# Binding along the strand edge of a bacterial NTR domain

An exposed strand edge asks two things of a binder: hydrogen-bond partners for its backbone, and side chains that fit the uneven surface on either side. In this bacterial NTR domain-containing protein, the edge ran from A17 to F21. Around it lay the helical leucines L104 and L108, a loop carrying A76 and A77, and a largely hydrophobic stretch from L113 to P117.

Target sequence: MAFLALAALLAATHASACQCFNFSRAEIVQRADIVFEGTVAAVTVARGQVQATIDVQRLEKGPDLTSITLLTPASAAACGVSFRVPQRVIVAARRDGRVWRTDLCMALALRPLPFVPSR

Starting design: MTYFYEKDGYSMEVVKYEEEKYYVFETLLVDNETGKWFFMINYVPKTQKIEIDDMIKELYEEALEKKLAQ

Modelled complex:
Amino acid sequence: MAFLALAALLAATHASACQCFNFSRAEIVQRADIVFEGTVAAVTVARGQVQATIDVQRLEKGPDLTSITLLTPASAAACGVSFRVPQRVIVAARRDGRVWRTDLCMALALRPLPFVPSR
Amino acid sequence: MTYFYEKDGYSMEVVKYEEEKYYVFETLLVDNETGKWFFMINYVPKTQKIEIDDMIKELYEEALEKKLAQ
């Protein structure tokens, strides 16, 4: 009883929105339909989504595309990726019907860890 | 602004920035032994008085609790 009330009170002081648990790089690559390195050429925002067009420079997995358009949520709270023009990026995306989707959790799993264990 | 905090075999990086009505904290917590991590974003209303050292410790406890609950 008291512990649940304290947890609720602490949550009331700030909101937790996007949360990402560790998936390994290998797990993200296995789950993704495309993994590539590229340069962001265009960004548009509409209806709570970001549409990024990326010129593909190096393909790790997926169809041999030279340009791809991705969707990601428009807000960090929804785990959207903030794309800039121009920007070199490494992206994993999943196909959802006719569109490619990515998010911040997939992006974080692809980058090197900021801290390396001393072992 | 970037803050670092280490405790009990974990390393934490917090990036603080602001929006119109909120301070935003992006927290990355890493288990130094395994390299596994947890990430979260928190919004704190600018109407809330915060002491940064206390906030960093609170973010550490929240992130660790959530990481271990998985």

The 70-residue binder paired its fourth strand with that edge, W37, F39 and I41 bonding backbone to backbone with the target's N22, C20 and C18. All structures and binding effects described here came from prediction, with no laboratory measurement behind them.

## The paired strand and its flanks

The first step combined K36->R, N42->D, Q48->N and K49->E, and predicted binding seemed level with the starting design. R36 added a hydrogen bond to the backbone of the target's N22, and D42 bonded to its S16 and lay against its H14. N48 only grazed the target, and E49 made no lasting contact. Elsewhere, binder L28 lost the target's P114, while V30 and E62 gained contacts. These exchanges brought no net benefit and were dropped.

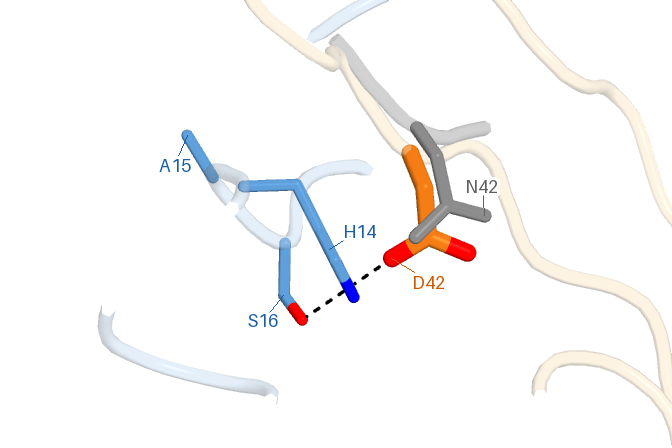
N42->D beside target H14, A15 and S16, with the old side chain gray, the new one orange and target residues blue. These views use one predicted model apiece and draw its polar contacts as dashes; only those that persist from model to model count as bonds in the text.

The model suggested that K36->R with F39->Y lowered affinity. F39 had rested on the target's C20, L104 and L108, a nonpolar patch where a hydroxyl might be awkward. The variant could not be placed reliably, so there were no new contacts to inspect.

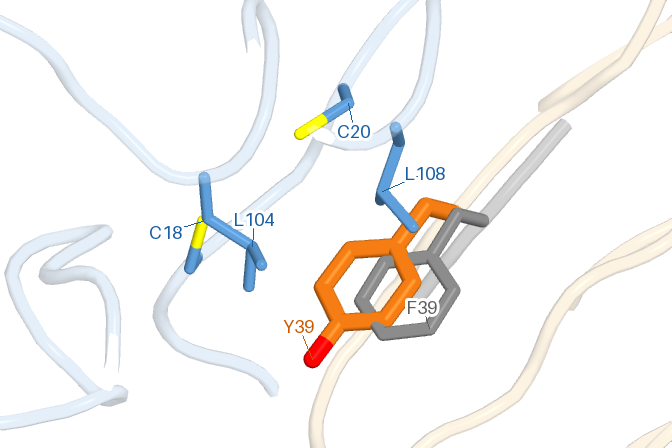
F39->Y with target C18, C20, L104 and L108.

By the model's reckoning, F39->Y alone also made a weaker binder, again without a dependable pose. The tyrosine was thus sufficient for a loss in this background, perhaps because its hydroxyl lacked room or a partner.

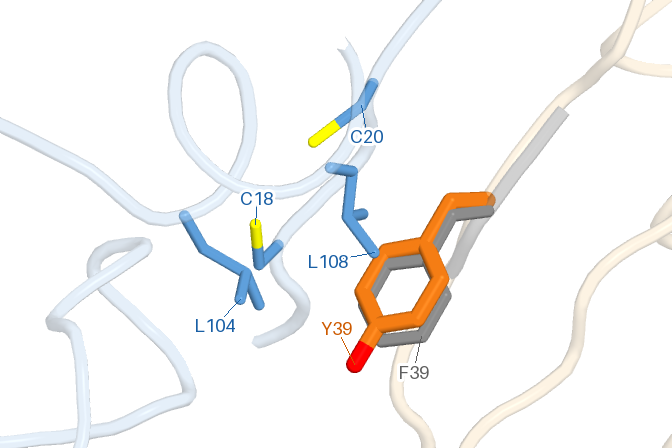
The single F39->Y substitution near target C20, L104 and L108.

The model estimated that I41->N boosted binding. Isoleucine had packed against the target's C18 and A76. Asparagine kept the strand pairing and the packing on C18, and its amide bonded to the backbones of both residues. Satisfying those polar groups was apparently worth more than covering them with hydrocarbon, and this became the working design.

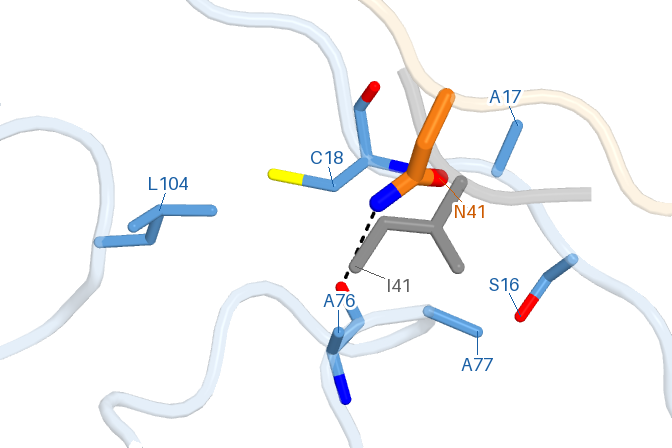
I41->N among target A17, C18, A76 and A77.

On the second strand, S11->D kept predicted affinity unchanged. Serine had brushed the target's V116 and P117, whereas aspartate lay against its F115. A carboxylate has little to offer a phenyl ring, and it was not retained.

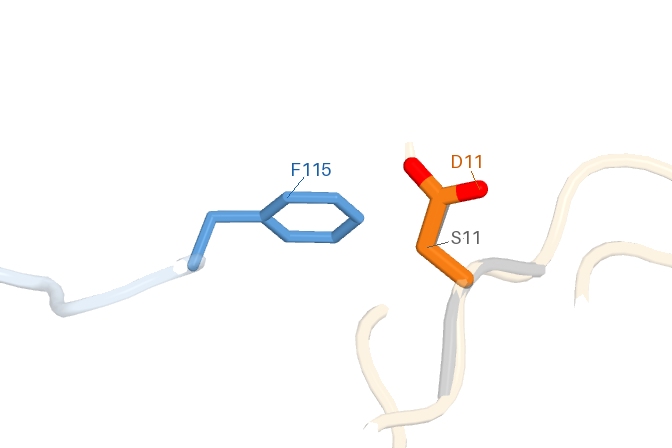
S11->D overlaid beside target F115.

Modelled binding for N41->K with Y43->W fell far below the working design, and no convincing complex emerged. Lysine could not reproduce the compact amide of N41, and tryptophan removed the hydroxyl with which Y43 had probably bonded to the backbone of the target's A77. Either could have been responsible.

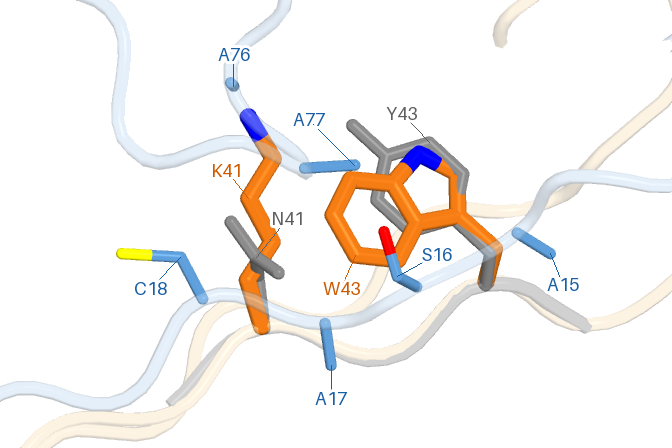
N41->K and Y43->W overlaid near target A17, C18, A76 and A77.

The model suggested that F39->I left affinity much lower. The ring had spanned the target's C20, L104 and L108, and the variant had no trustworthy pose. Hydrophobicity alone seemed insufficient, a short, branched side chain presumably failing to fill the same space.

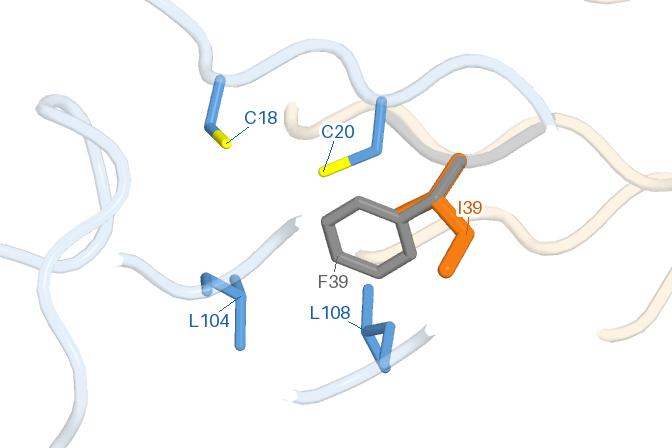
F39->I overlaid near target C20, L104 and L108.

## The helix and the leucine-rich patch

The I52->L variant was, by the model's reckoning, as good a binder as the working design. Neither isomer at this helix position made steady contact with the target, and isoleucine stayed.

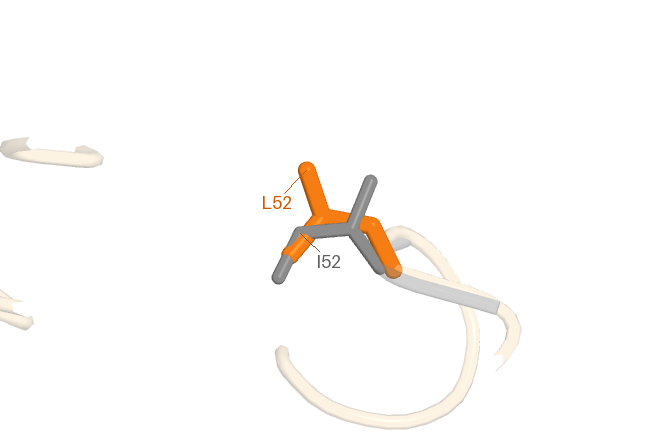
I52->L overlaid, with no target residue close enough to draw.

L28->F with K67->I was estimated to strengthen binding, and both were carried forward. On the third strand, the contact of position 28 moved from the target's P114 to its L113, a suitable partner for an aromatic ring. Helix position 67 stayed clear of the target, while neighboring K66 lost the target's Q19. The phenylalanine was the likelier contributor, although the pair was never separated.

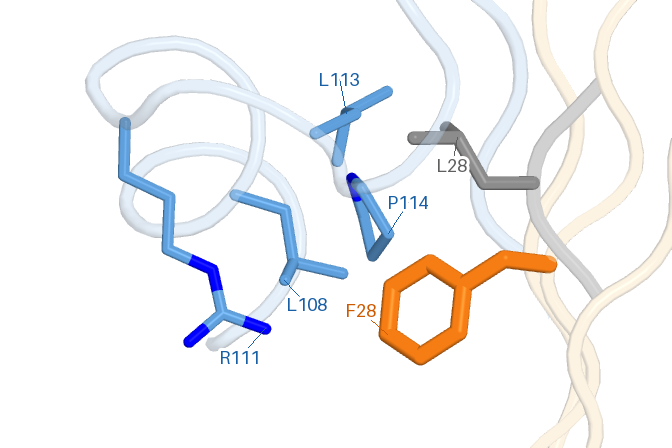
L28->F with target L108, R111, L113 and P114.

Together, F38->Q and Y43->W sharply lowered predicted affinity and left the pose uncertain. F38 had covered the target's Q19 and F21, and Y43 had touched its A17 and bonded to its A77. Both pairs of substitutions containing W43 had now fared badly, but the loss of the F38 ring was an equally plausible cause here.

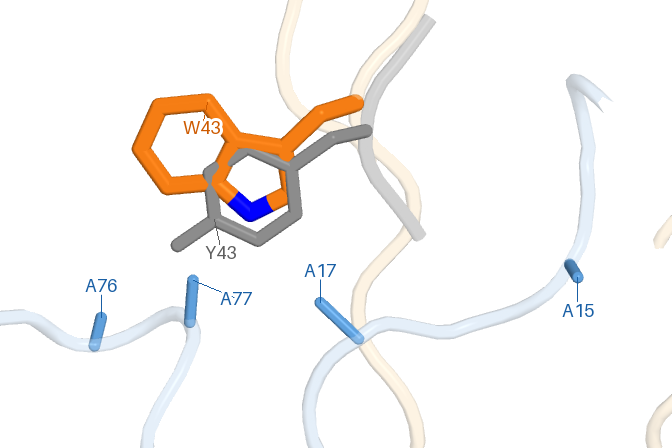
Y43->W near target A15, A17, A76 and A77.

Predicted binding for W37->N came out higher than for the working design, and the substitution was kept. Tryptophan had spread over the target's C20, F21, N22, A109 and L113. Asparagine surrendered most of that packing, but preserved the strand pairing and bonded to the backbones of the target's N22 and F23. Binder F39 now also reached F23, and K66 met the target's Q19 and F21. The smaller residue may have let this end of the strand seat better.

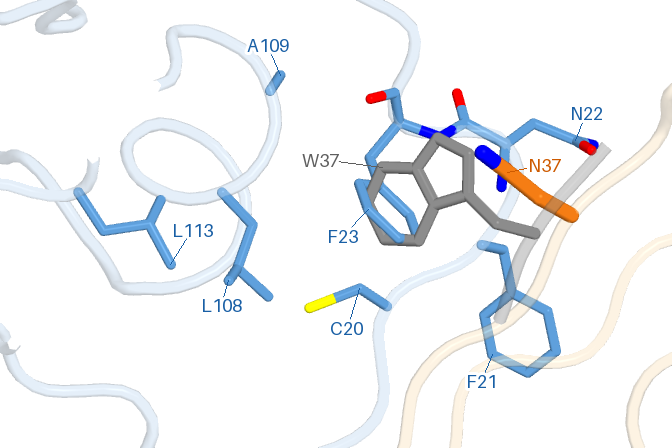
W37->N among target C20, F21, N22, F23 and L113.

In this new background, the model suggested that F39->Y left affinity where it was. Tyrosine matched phenylalanine's contacts with the target's C20, F23, L104 and L108, and binder E58 gained a bond to the target's H14. Removing W37 may have made room for the hydroxyl, though other positions had also changed since the earlier attempts. F39 remained for now.

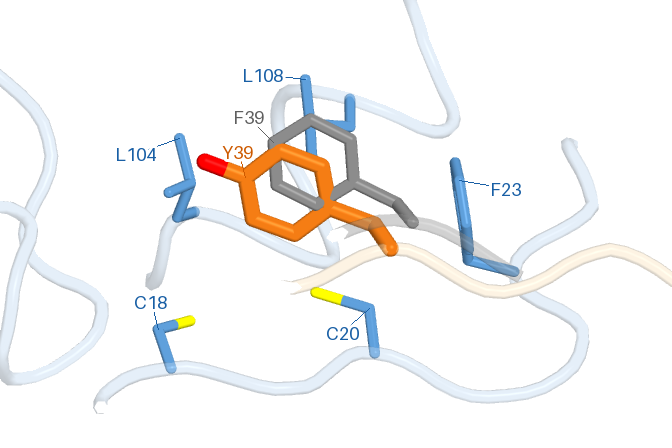
F39->Y with target C20, F23, L104 and L108.

## The proline-rich loop and the strand beside it

By the model's reckoning, V30->Y bound about as well as the working design. Neither side chain held a steady contact from this third-strand position, so the added ring went unused and was not adopted.

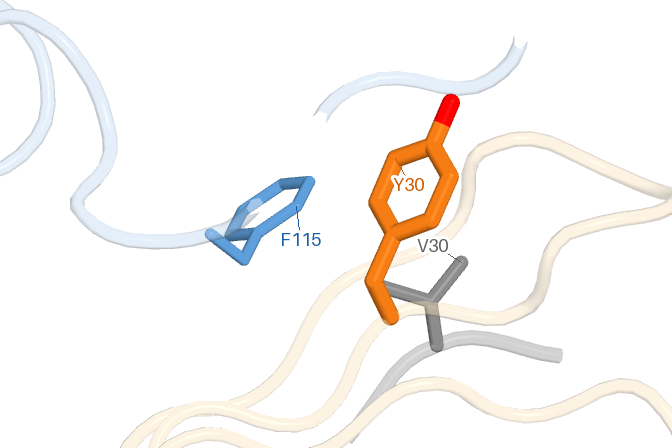
V30->Y near target F115.

F38->S, N41->T, M55->Q and E62->P together were estimated to diminish binding severely, with no credible pose. They put at risk the F38 packing on the target's Q19 and F21, the N41 bonds to its C18 and A76, the M55 contact with its H14 and the E62 bond to its S16. Proline could also have distorted the binder's helix, so no single cause could be assigned.

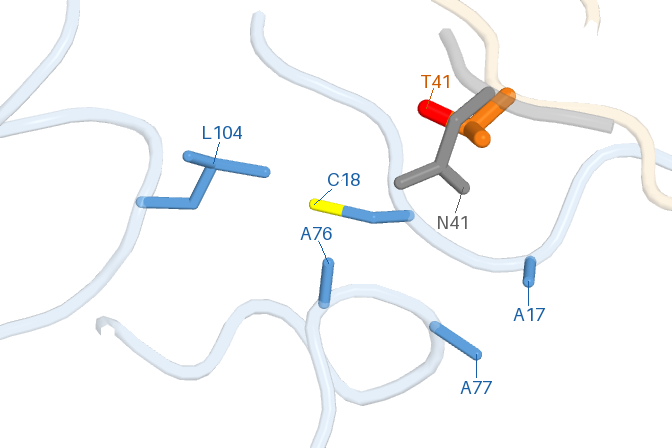
N41->T overlaid near target A17, C18, A76 and A77.

T2->I with F39->Y left predicted affinity essentially unchanged. Isoleucine on the first strand reached the target's V116, where threonine had made no stable contact, and binder E13 picked up the target's P114. Y39 again mirrored phenylalanine. The extra peripheral packing earned nothing, and neither substitution was kept.

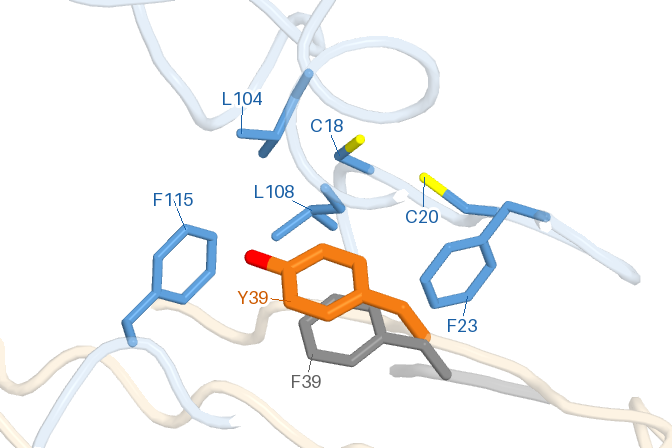
F39->Y with target C20, F23, L104, L108 and F115.

Modelled binding rose above the working design with E13->V, V30->Y, F39->Y and Q48->D, and all four were carried forward. Where glutamate had no steady contact, V13 lay against the target's P114 and F115. Y30 now engaged the target's F115 and P117 and bonded to the F115 backbone. Y39 kept the familiar contacts, and position 48 still only skimmed the target's H14. Since each tyrosine had been neutral alone, replacing a charge with valine may have helped the hydrophobic loop settle against Y30, but no variant isolated that effect.

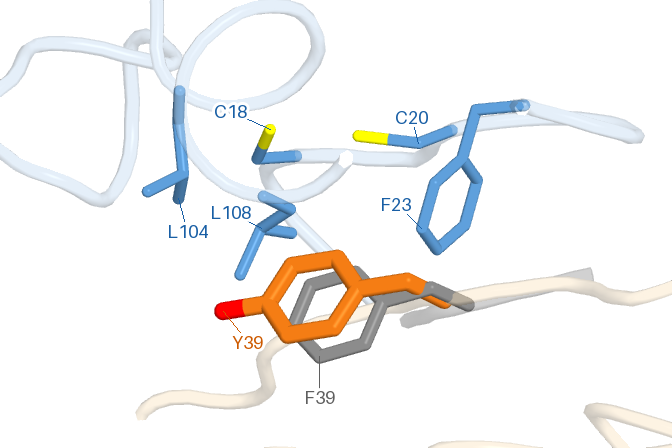
F39->Y among target C18, C20, F23, L104 and L108.

## The rim and center of the interface

The model suggested that N32->G, K36->I, N42->H and K66->Q left affinity far lower, and it could not position the variant with confidence. N32 had hardly reached the target's P117, but K36 had lain on its N22, K66 on its Q19 and F21, and N42 had bonded to its H14 backbone. The damage could have come from any of these changes.

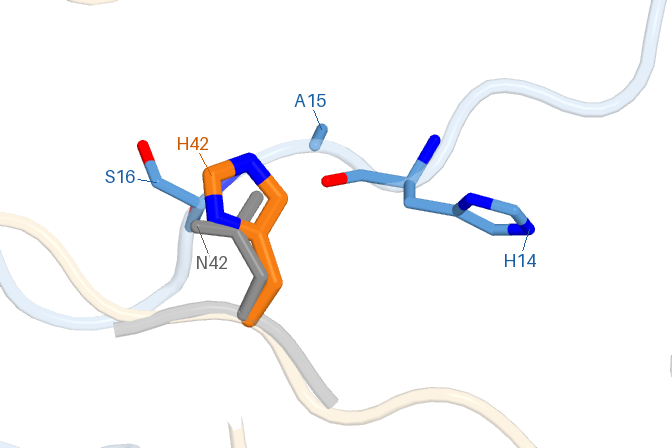
N42->H overlaid near target H14, A15 and S16.

Y39->A was reckoned a much weaker binder, with no reliable pose. A methyl group could hardly replace a ring spanning the target's C20, F23, L104 and L108. Together with the isoleucine result, this pointed to a need for aromatic bulk.

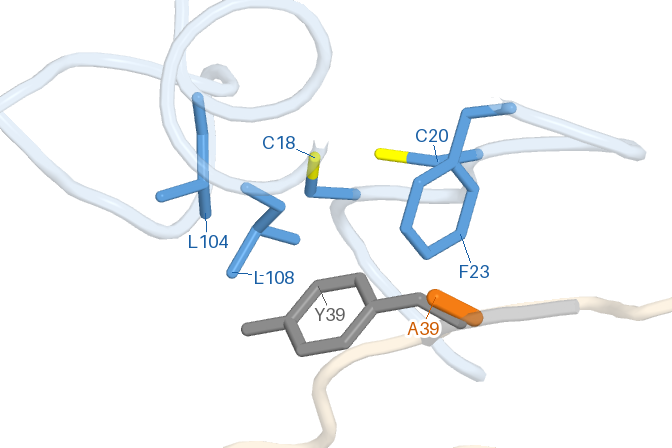
Y39->A overlaid near target C20, F23, L104 and L108.

The model estimated that F28->L, Y30->V, Y39->F and N42->D greatly diminished binding, and the pose was again unresolved. F28 had by then covered the target's L108, L113 and P114, and Y30 had held its F115 and P117, so shrinking both plausibly loosened that flank. F39 and D42 had each been tolerated earlier, though in other backgrounds.

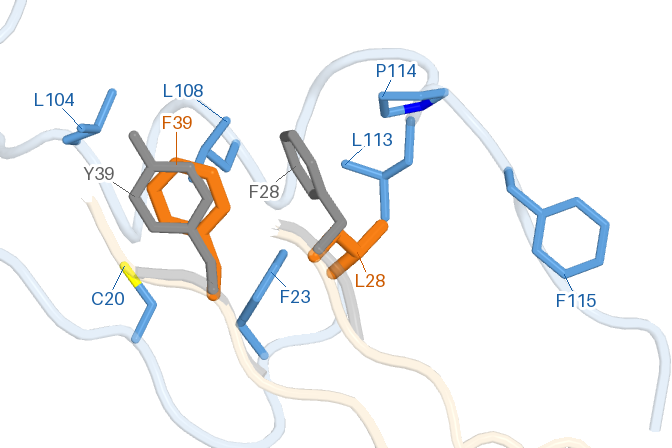
Y39->F and F28->L overlaid near target F23, L104, L108, L113 and P114.

## What the target wants

The best design carried E13->V, L28->F, V30->Y, W37->N, F39->Y, I41->N, Q48->D and K67->I. It was predicted to bind far better than the start, with a confidently modelled interface.

Final design: MTYFYEKDGYSMVVVKYEEEKYYVFETFLYDNETGKNFYMNNYVPKTDKIEIDDMIKELYEEALEKILAQ

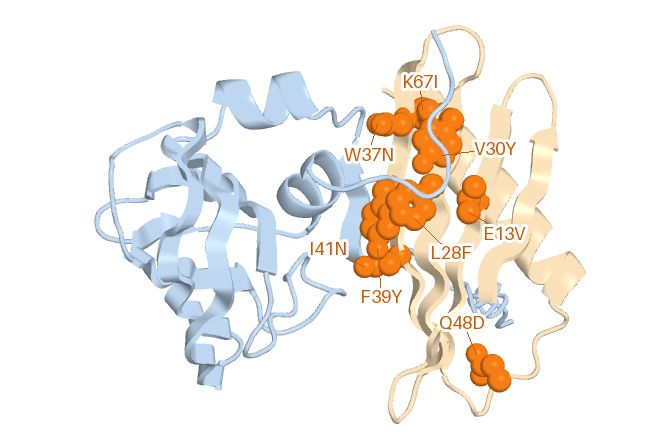
The final complex, with the target pale blue, the binder pale orange and side chains that differ from the start as orange spheres.

The predictions favored a binder strand paired along the target's A17 to N22, with an aromatic ring between two small amides. Asparagines at binder positions 37 and 41 bonded to exposed target backbone, and each outperformed a larger hydrophobic residue. Position 39 needed a ring over the target's C20, F23, L104 and L108. Phenylalanine served, and tyrosine was tolerated only in the later backgrounds.

On the flank, the favored designs set binder V13, F28 and Y30 against the target's L113 to P117, although that evidence came from combined substitutions. Binder F38 on the target's Q19 and F21, and Y43 at its A77, also seemed worth preserving, with the same caveat. The predictions argued most clearly against small or branched aliphatic residues at position 39, and more tentatively against replacing N41, putting tryptophan at 43 or placing proline in the helix. Extra contacts at the rim did little by themselves for predicted affinity.